# A minibinder against a family I36 peptidase inhibitor

The target is a protein of peptidase inhibitor family I36 from Micromonosporaceae, or possibly one domain of it: MKNVKRGLAWATAVVASLAVTLGPMAAPAQAARTCTGQTDSNLCLWIDLQSNGVYRIHVGIDVRYLSLADAQEYIDDPGDPFRAYIIGRNGSARFIVPVVGLGASAESGLSGDFETYVSASALNENPNGQDELRAQVLLIDTDTNTVTKTFTSGKLFGNWS

The starting design is a minibinder of 85 residues: MRYQISRTDGPLEPLEGADDDSTPEEVGAAFARELLRRFDADPTAPAEFDLLYRDDDGELKVIIVNIEDEASVRQAAEAVAEELA

The predicted pose of the binder on its target:
Amino acid sequence: MKNVKRGLAWATAVVASLAVTLGPMAAPAQAARTCTGQTDSNLCLWIDLQSNGVYRIHVGIDVRYLSLADAQEYIDDPGDPFRAYIIGRNGSARFIVPVVGLGASAESGLSGDFETYVSASALNENPNGQDELRAQVLLIDTDTNTVTKTFTSGKLFGNWS
Amino acid sequence: MRYQISRTDGPLEPLEGADDDSTPEEVGAAFARELLRRFDADPTAPAEFDLLYRDDDGELKVIIVNIEDEASVRQAAEAVAEELA
């Protein structure tokens, strides 16, 4: 679990980034994506309809302010250094997005990748209208079991029913 | 304030017996009852559990406990009550 290589397709999924770079005149993408894009950190959330009718939920975090050494310490310590949740408009957590990869680098600090697959009903937080979802990622100091930082994504809107 | 419980890697569930009007001690007691129920059903130890809640500023927080026996369940209840107080 903690020794999963960084590099689950985030970098190789540059193809999705290329589609995003087409600017506001591009055809609307059916995939939903938001990233915070800050200097000291980046939290991205993707919600993508799969061919089998379920939705892939992907969350990616780079905690750039951590040095390589500090990031590696988080990975080497026993226990999961992250918790990731999908949050509805009322603020309660709807479901967990499990970690699928951890990485440490000088460029990105501590990185985490989270992935799960859910039905439309898991995303349908507002049965009477448009749904509104965001990701929250908690960085855990596993030596003390305390939350040291909470990261919150932008909102994604949809009618997932 | 809503309270949710999970095992690490497990599904999120509402914490039975706790709601926005519960005192810190009542939340701790509800947590202990649920931990004992789960430990009795599957006494594989140690087991790690998360209690999710929102603090006064609306920030999502988690209390992480490791359960090996009834003493650690009582300690978890006390820790929850102190954190929420």
């Amino acid at each position: 679990m903690k020794n999963v290589k960084r590099g689950l397709a985030w970098a190789t999924a540059v193809v999705a980034s290329l589609a995003v770079t087409l600017g506001p005149m591009a055809a609307p993408a059916q995939a939903a994506r938001t990233c915070t894009g800050q200097t000291d950190s980046n939290l991205c959330l993707w919600i993508d309809l799969q061919s089998n009718g379920v939705y892939r939920i992907h969350v990616g975090i780079d905690v750039r302010y951590l040095s390589l050494a500090d990031a590696q310490e988080y990975i080497d310590d026993p226990g999961d250094p992250f918790r990731a949740y999908i949050i509805g408009r009322n603020g309660s957590a709807r479901f967990i997005v499990p970690v699928v990869g951890l990485g440490a680098s000088a460029e990105s600090g501590l990185s985490g990748d989270f992935e799960t697959y859910v039905s439309a009903s898991a995303l349908n937080e507002n049965p009477n209208g448009q749904d509104e979802l965001r990701a929250q990622v908690l960085l855990i100091d596993t030596d003390t079991n305390t939350v040291t930082k909470t990261f919150t994504s932008g909102k994604l809107f949809g009618n997932w029913s | 304030m809503r309270y949710q419980i999970s095992r690490t890697d497990g599904p999120l569930e509402p914490l039975e017996g706790a709601d926005d009007d519960s005192t810190p001690e009542e939340v701790g007691a509800a947590f202990a009852r649920e931990l004992l129920r789960r430990f009795d059903a599957d006494p594989t130890a140690p087991a790690e559990f998360d209690l999710l809640y929102r603090d006064d500023d609306g920030e999502l927080k988690v209390i992480i406990v490791n359960i090996e026996d009834e003493a650690s369940v009582r300690q978890a209840a006390e820790a929850v009550a102190e954190e929420l107080a």

The site lies on the target's β-strands. It combines the aromatic and aliphatic side chains of Y85, I87, F95, I96, L138, I140 and V147 with the small residues G91, S92 and A93, the polar Q136, N145 and T150, and the basic R83 and R94. The binder faces it with its own strands and adjoining loops.

All structures and binding effects described here are computational estimates that only experiments could confirm. Each mutant carries a single swap and is compared with the working design, meaning the best one up to that point. Swaps always refer to binder positions.

## Strand 2 and the loop leading into it

A47S is computed to be neutral. This loop position just before strand 2 makes no lasting contact with the target as either alanine or serine, so the added hydroxyl has no partner there. The starting sequence remains the working design.

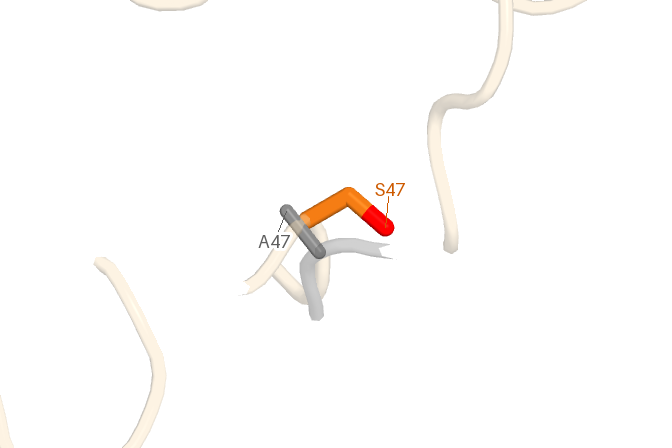
The A47S swap, with no target residue near enough to draw; close-ups show the old side chain in gray, the new one in orange and target residues in blue. The close-ups each come from a single predicted structure, whose polar contacts are dashed; the text follows the consensus of the predictions, so the two can differ.

D50M is strongly disfavored by the calculation. D50, on strand 2, forms a salt bridge with target R83, as does the binder's nearby E48. Methionine cannot pair with that positive charge, and the mutant has no reliably placed binding pose.

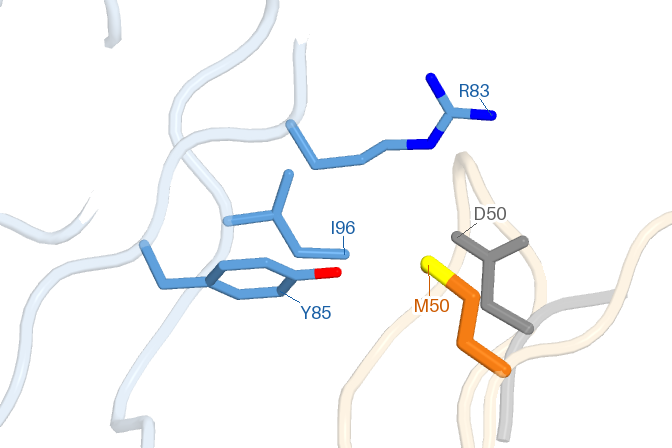
D50M shown with target R83, Y85 and I96.

D50A is also predicted to bind much worse, and again the complex cannot be modelled with confidence. Alanine is too small to crowd anything, which suggests that the missing carboxylate, more than the bulk of methionine, explains the previous result. D50 stays.

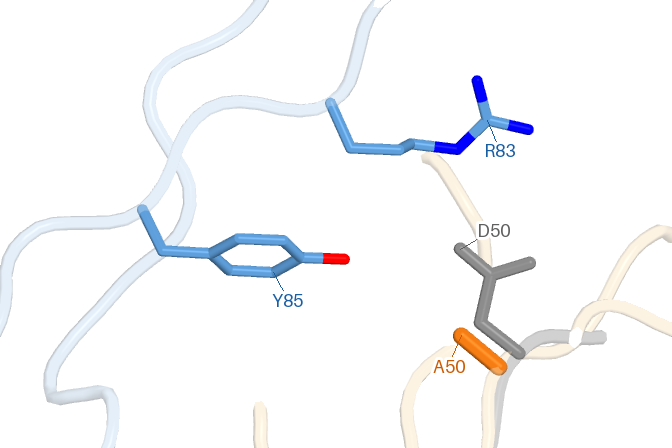
D50A beside target R83 and Y85.

## Helix 2, strand 2 and the loop after strand 1

E83R is computed to be favorable and becomes the working design. The binder's E83, in helix 2, has no steady target contact, whereas the arginine just grazes target N145 and T146. Elsewhere, binder D9 no longer sits close to the like-charged target D80. The new contact is faint, so the gain may owe something to that relief or to the binder's less negative overall charge.

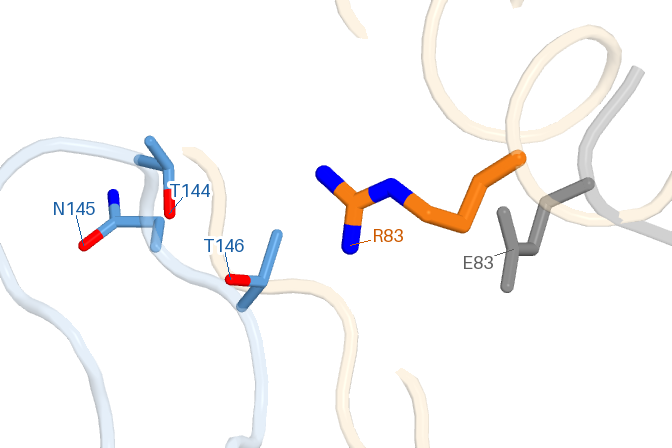
E83R near target T144, N145 and T146.

L52I leaves predicted binding about the same and is not adopted. On strand 2, leucine and isoleucine both rest against the ring of target Y85, as might be expected of nonpolar side chains of equal size. In this model binder D9 returns to the vicinity of target D80 and also touches P98.

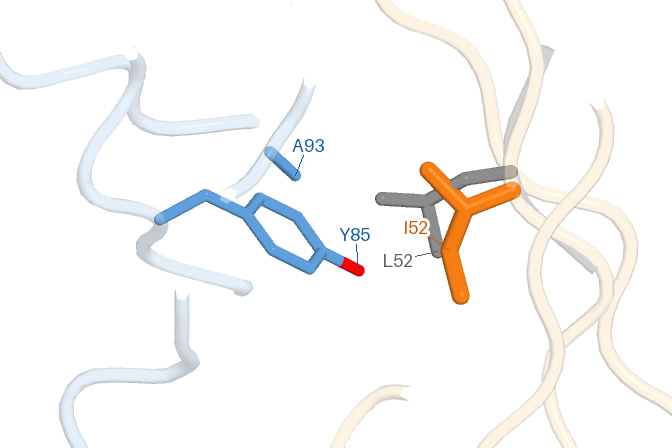
L52I with target Y85 and A93.

The calculation favors D9G, which joins E83R in the working design. Neither aspartate nor glycine at this loop position holds a steady contact, so direct interactions do not explain the gain. Glycine may let the loop bend more easily, and it removes a negative charge that strays toward target D80 in some of the earlier models.

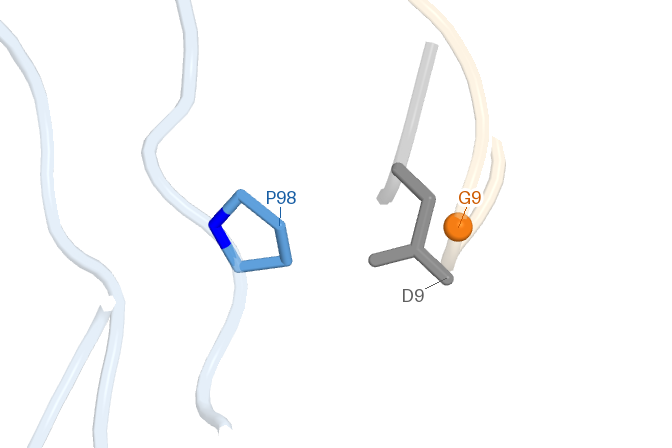
D9G in the neighborhood of target P98.

## Strand 3

L60Q is far inferior by the score. L60 lies against target Y85, Q136 and L138, and its backbone hydrogen-bonds to target T150. Glutamine keeps only the contact with Q136. Binder R54 is affected too, giving up its hydrogen bonds to target Q136 and the G91 backbone and bonding to the N90 backbone instead. A polar amide seems a poor match for this largely nonpolar patch, and the disturbance spreads to the next strand.

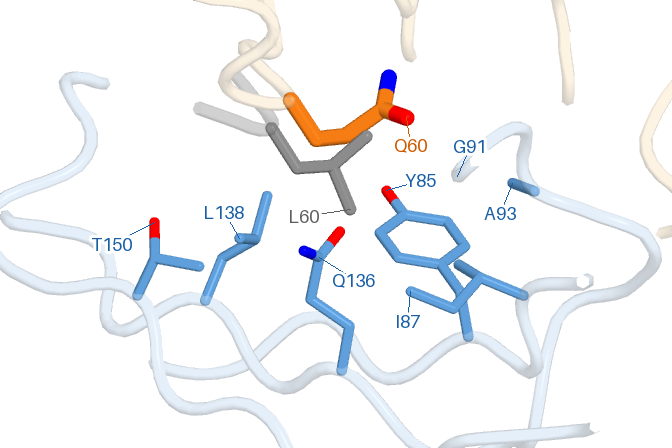
L60Q among target residues including Y85, Q136, L138 and T150.

V62M is computed to be highly unfavorable. V62 sits against target L138, and the longer methionine keeps that contact while reaching target R83, I140 and V147 as well. Binder L12, however, loses touch with target I96. A plausible reading is that the compact valine already fills the available space and that extra length shifts the binder. Touching more of the target need not mean fitting it better.

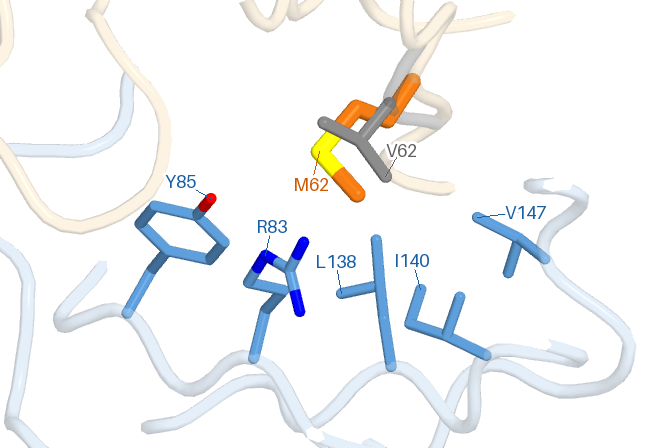
V62M surrounded by target R83, Y85, L138, I140 and V147.

## Across the sheet and its flanks

R83Y, at the binder's helix 2 position changed earlier, is predicted to bind worse. The arginine brushes target N145 and T146, while tyrosine only skims T146. Such marginal contacts explain little, but the preference for arginine over both glutamate and tyrosine is consistent with a benefit from positive charge or a long, flexible polar side chain. The arginine is kept.

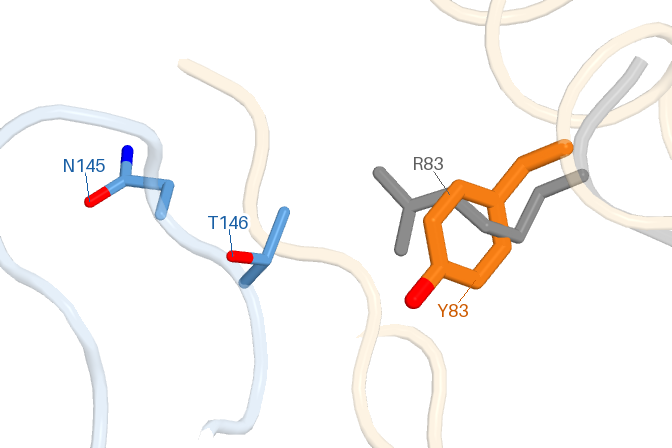
Binder R83Y next to target N145 and T146.

The calculation heavily disfavors L12R. From its loop, L12 nestles against target Y85, A93, F95 and I96, an overwhelmingly nonpolar group. Arginine would bring a longer, charged side chain into that setting, probably at a high cost in lost hydration, and no dependable pose emerges for the mutant.

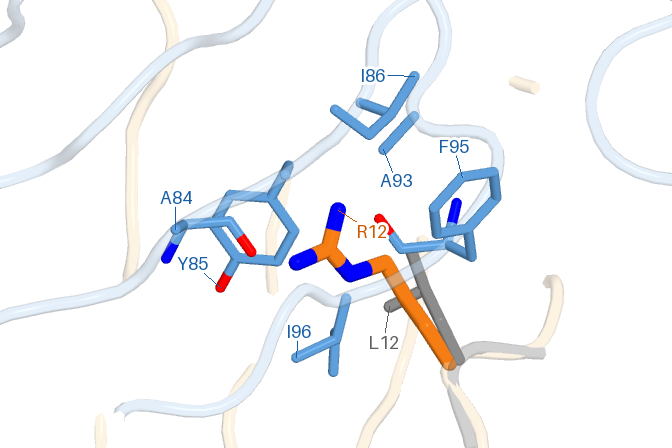
L12R laid onto the working design's pose, with target residues including Y85, A93, F95 and I96.

L52S is inferior by the score. Serine on strand 2 still touches target Y85 and adds a hydrogen bond to it, but offers the ring much less nonpolar surface than leucine does. The new bond apparently fails to make up the difference.

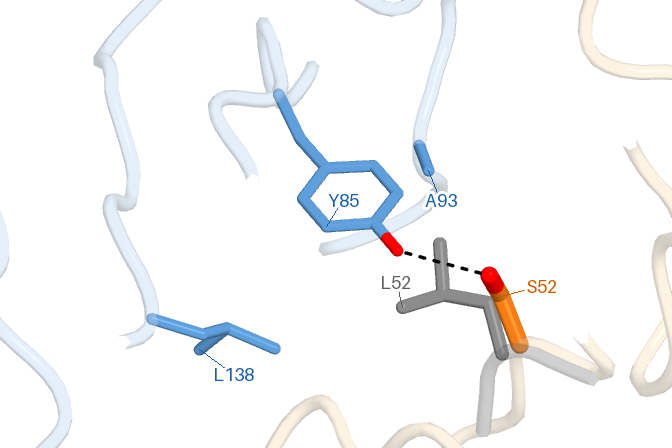
L52S with target Y85, A93 and L138.

I64E is predicted to bind far worse. I64, on strand 3, leans on target I140 and N145, whereas the glutamate mutant cannot be placed on the target with confidence. Although target R83 is nearby, a carboxylate is likely a poor substitute for a hydrocarbon side chain covering I140.

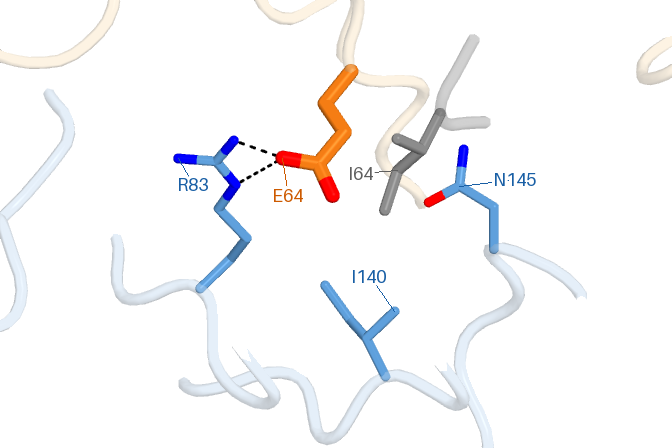
I64E alongside target R83, I140 and N145.

D50Y is strongly disfavored by the calculation. In the working design D50 both lies against target R83 and forms a salt bridge with it. An aromatic ring can in principle stack on arginine, yet this mutant gives no trustworthy pose either. Small, flexible and aromatic replacements now share the same result, pointing to the negative charge as the feature that matters.

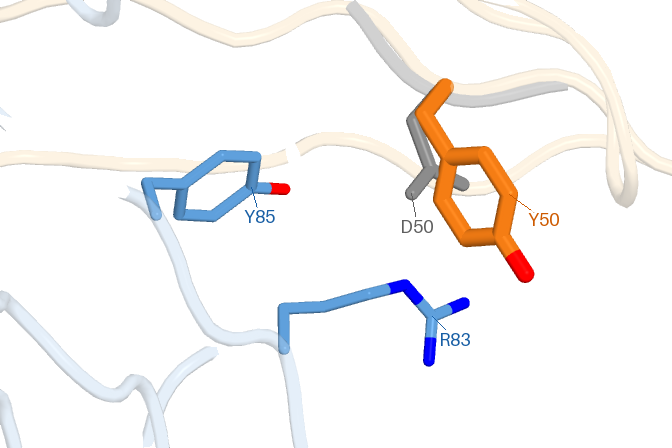
D50Y superimposed on the working design's pose, near target R83 and Y85.

L52V is computed to be very unfavorable. Valine still contacts target Y85, but neighboring interactions change: binder R54 loses its hydrogen bond to target Q136, and binder L60 leaves target L138 and picks up A93. The shorter side chain may let this part of the sheet settle differently. Isoleucine is tolerated, so β-branching alone is not the problem. Size alone is not the whole explanation either, since serine costs less, perhaps thanks to its hydrogen bond. L52 is retained.

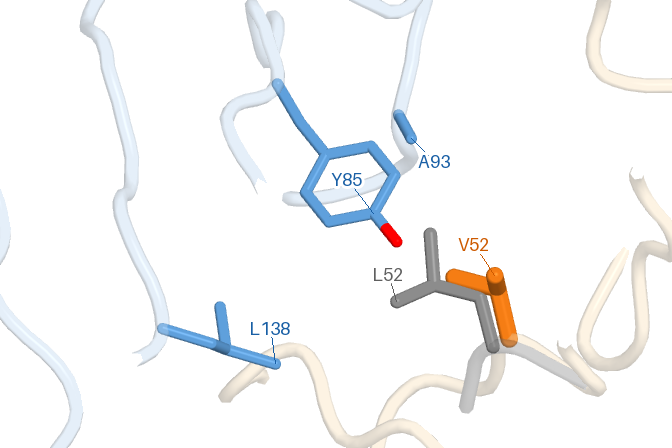
L52V shown with target Y85, A93 and L138.

## The N-terminal segment

R2E is predicted to bind worse. R2, in the loop at the start of the chain, only grazes target S92 in the working design, and glutamate makes no steady contact. The swap also reverses a charge, so either the lost contact or the new carboxylate could be responsible.

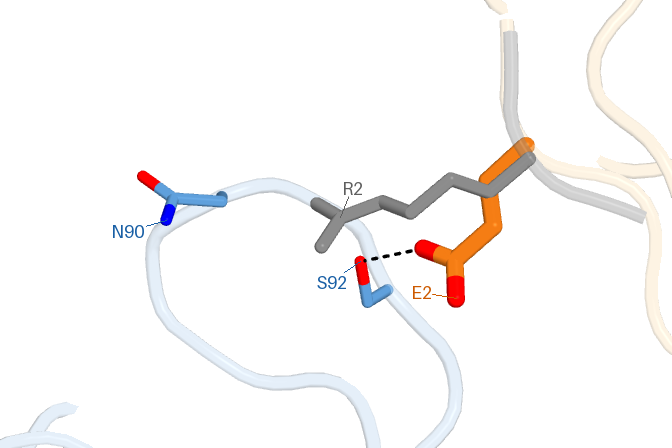
R2E near target N90 and S92.

With R2T, the score is essentially unchanged, and the working design keeps its arginine. Threonine also gives up the light contact with target S92, so neither that contact nor the positive charge appears necessary. The glutamate penalty therefore more likely comes from adding negative charge, although no specific repulsion is seen.

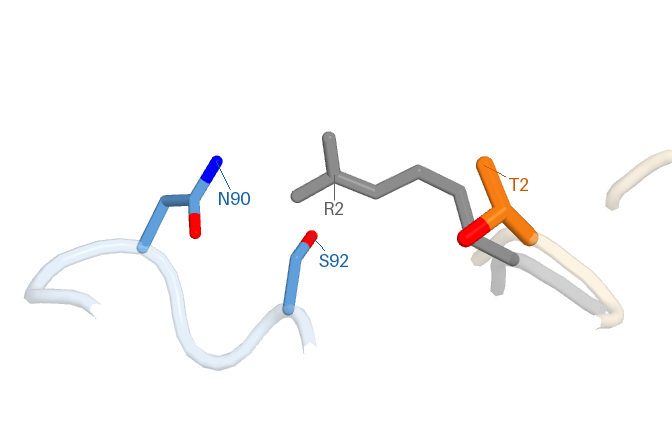
R2T with target N90 and S92.

L12Y is far inferior by the score. Leucine's contacts with target Y85, A93, F95 and I96 give way to a model with no well-defined binding pose. Tyrosine and arginine are both larger than leucine and both end in polar groups, so this spot probably suits a medium-sized, wholly nonpolar side chain. These mutants do not separate size from polarity.

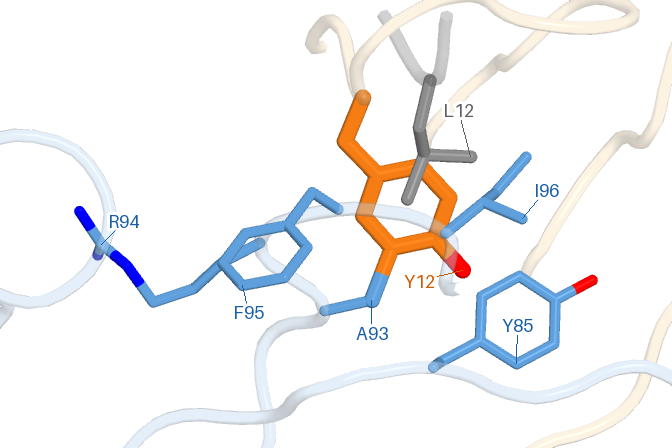
L12Y laid onto the working design's pose, with target Y85, A93, R94, F95 and I96.

Q4W is strongly favored by the calculation and is carried forward. Q4, on strand 1, hydrogen-bonds to the backbone of target A93. Tryptophan preserves a hydrogen bond to that backbone and also lies against S92 and A93, whose small side chains presumably leave room for a broad, flat ring. Binder L60 no longer contacts target Y85, a loss that the added packing seems to outweigh.

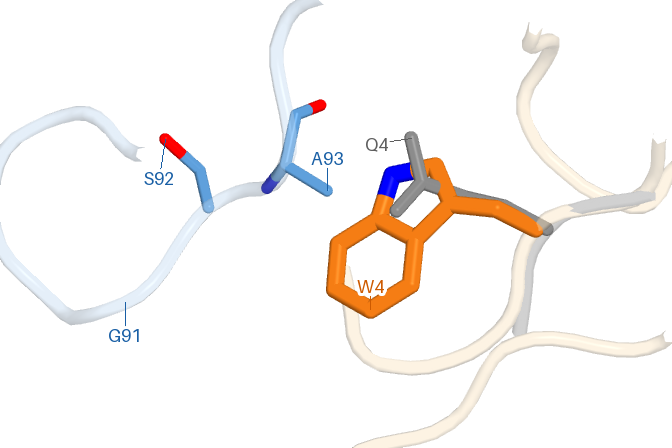
Q4W beside target G91, S92 and A93.

## The complete interface

The best design overall carries Q4W, D9G and E83R. It is predicted to bind far better than the starting design, and its interface is modelled with confidence.

Its sequence is: MRYWISRTGGPLEPLEGADDDSTPEEVGAAFARELLRRFDADPTAPAEFDLLYRDDDGELKVIIVNIEDEASVRQAAEAVAERLA

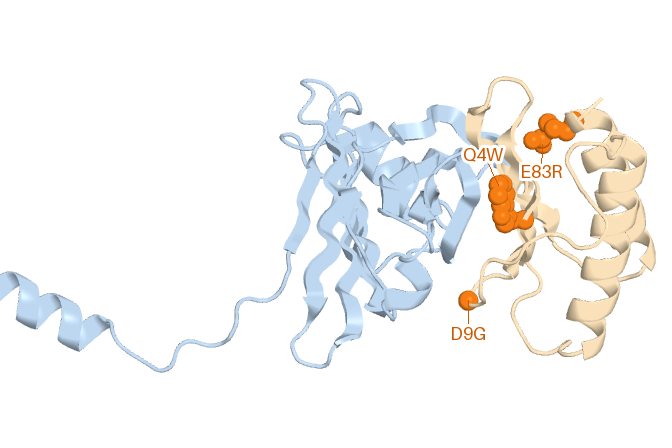
The whole final complex, with the target in pale blue, the binder in pale orange and the side chains that differ from the start as orange spheres.

The predictions favor a binder that covers the target's nonpolar strand surface with closely fitted side chains. Binder L12 serves the patch formed by target Y85, A93, F95 and I96, and leucine or isoleucine at position 52 covers target Y85. Along strand 3, L60 meets target Q136 and L138 while its backbone bonds to T150, the compact V62 meets L138, and I64 meets I140 and N145. Tryptophan at position 4, over target S92 and A93, gives the largest computed gain.

Among the polar contacts, the calculations favor aspartate at position 50 opposite target R83. Binder E48 also pairs with that arginine, and binder R54 hydrogen-bonds to target Q136 and the G91 backbone, though neither is tested by a swap. At the margins, glycine is preferred to aspartate at position 9 and arginine to glutamate or tyrosine at position 83, while serine at 47 and threonine at 2 make little difference.

The changes to avoid, by these predictions, are removing the charge at position 50, putting polar or charged side chains at 12, 60 or 64, shortening 52, lengthening 62, and placing an acidic residue at 2.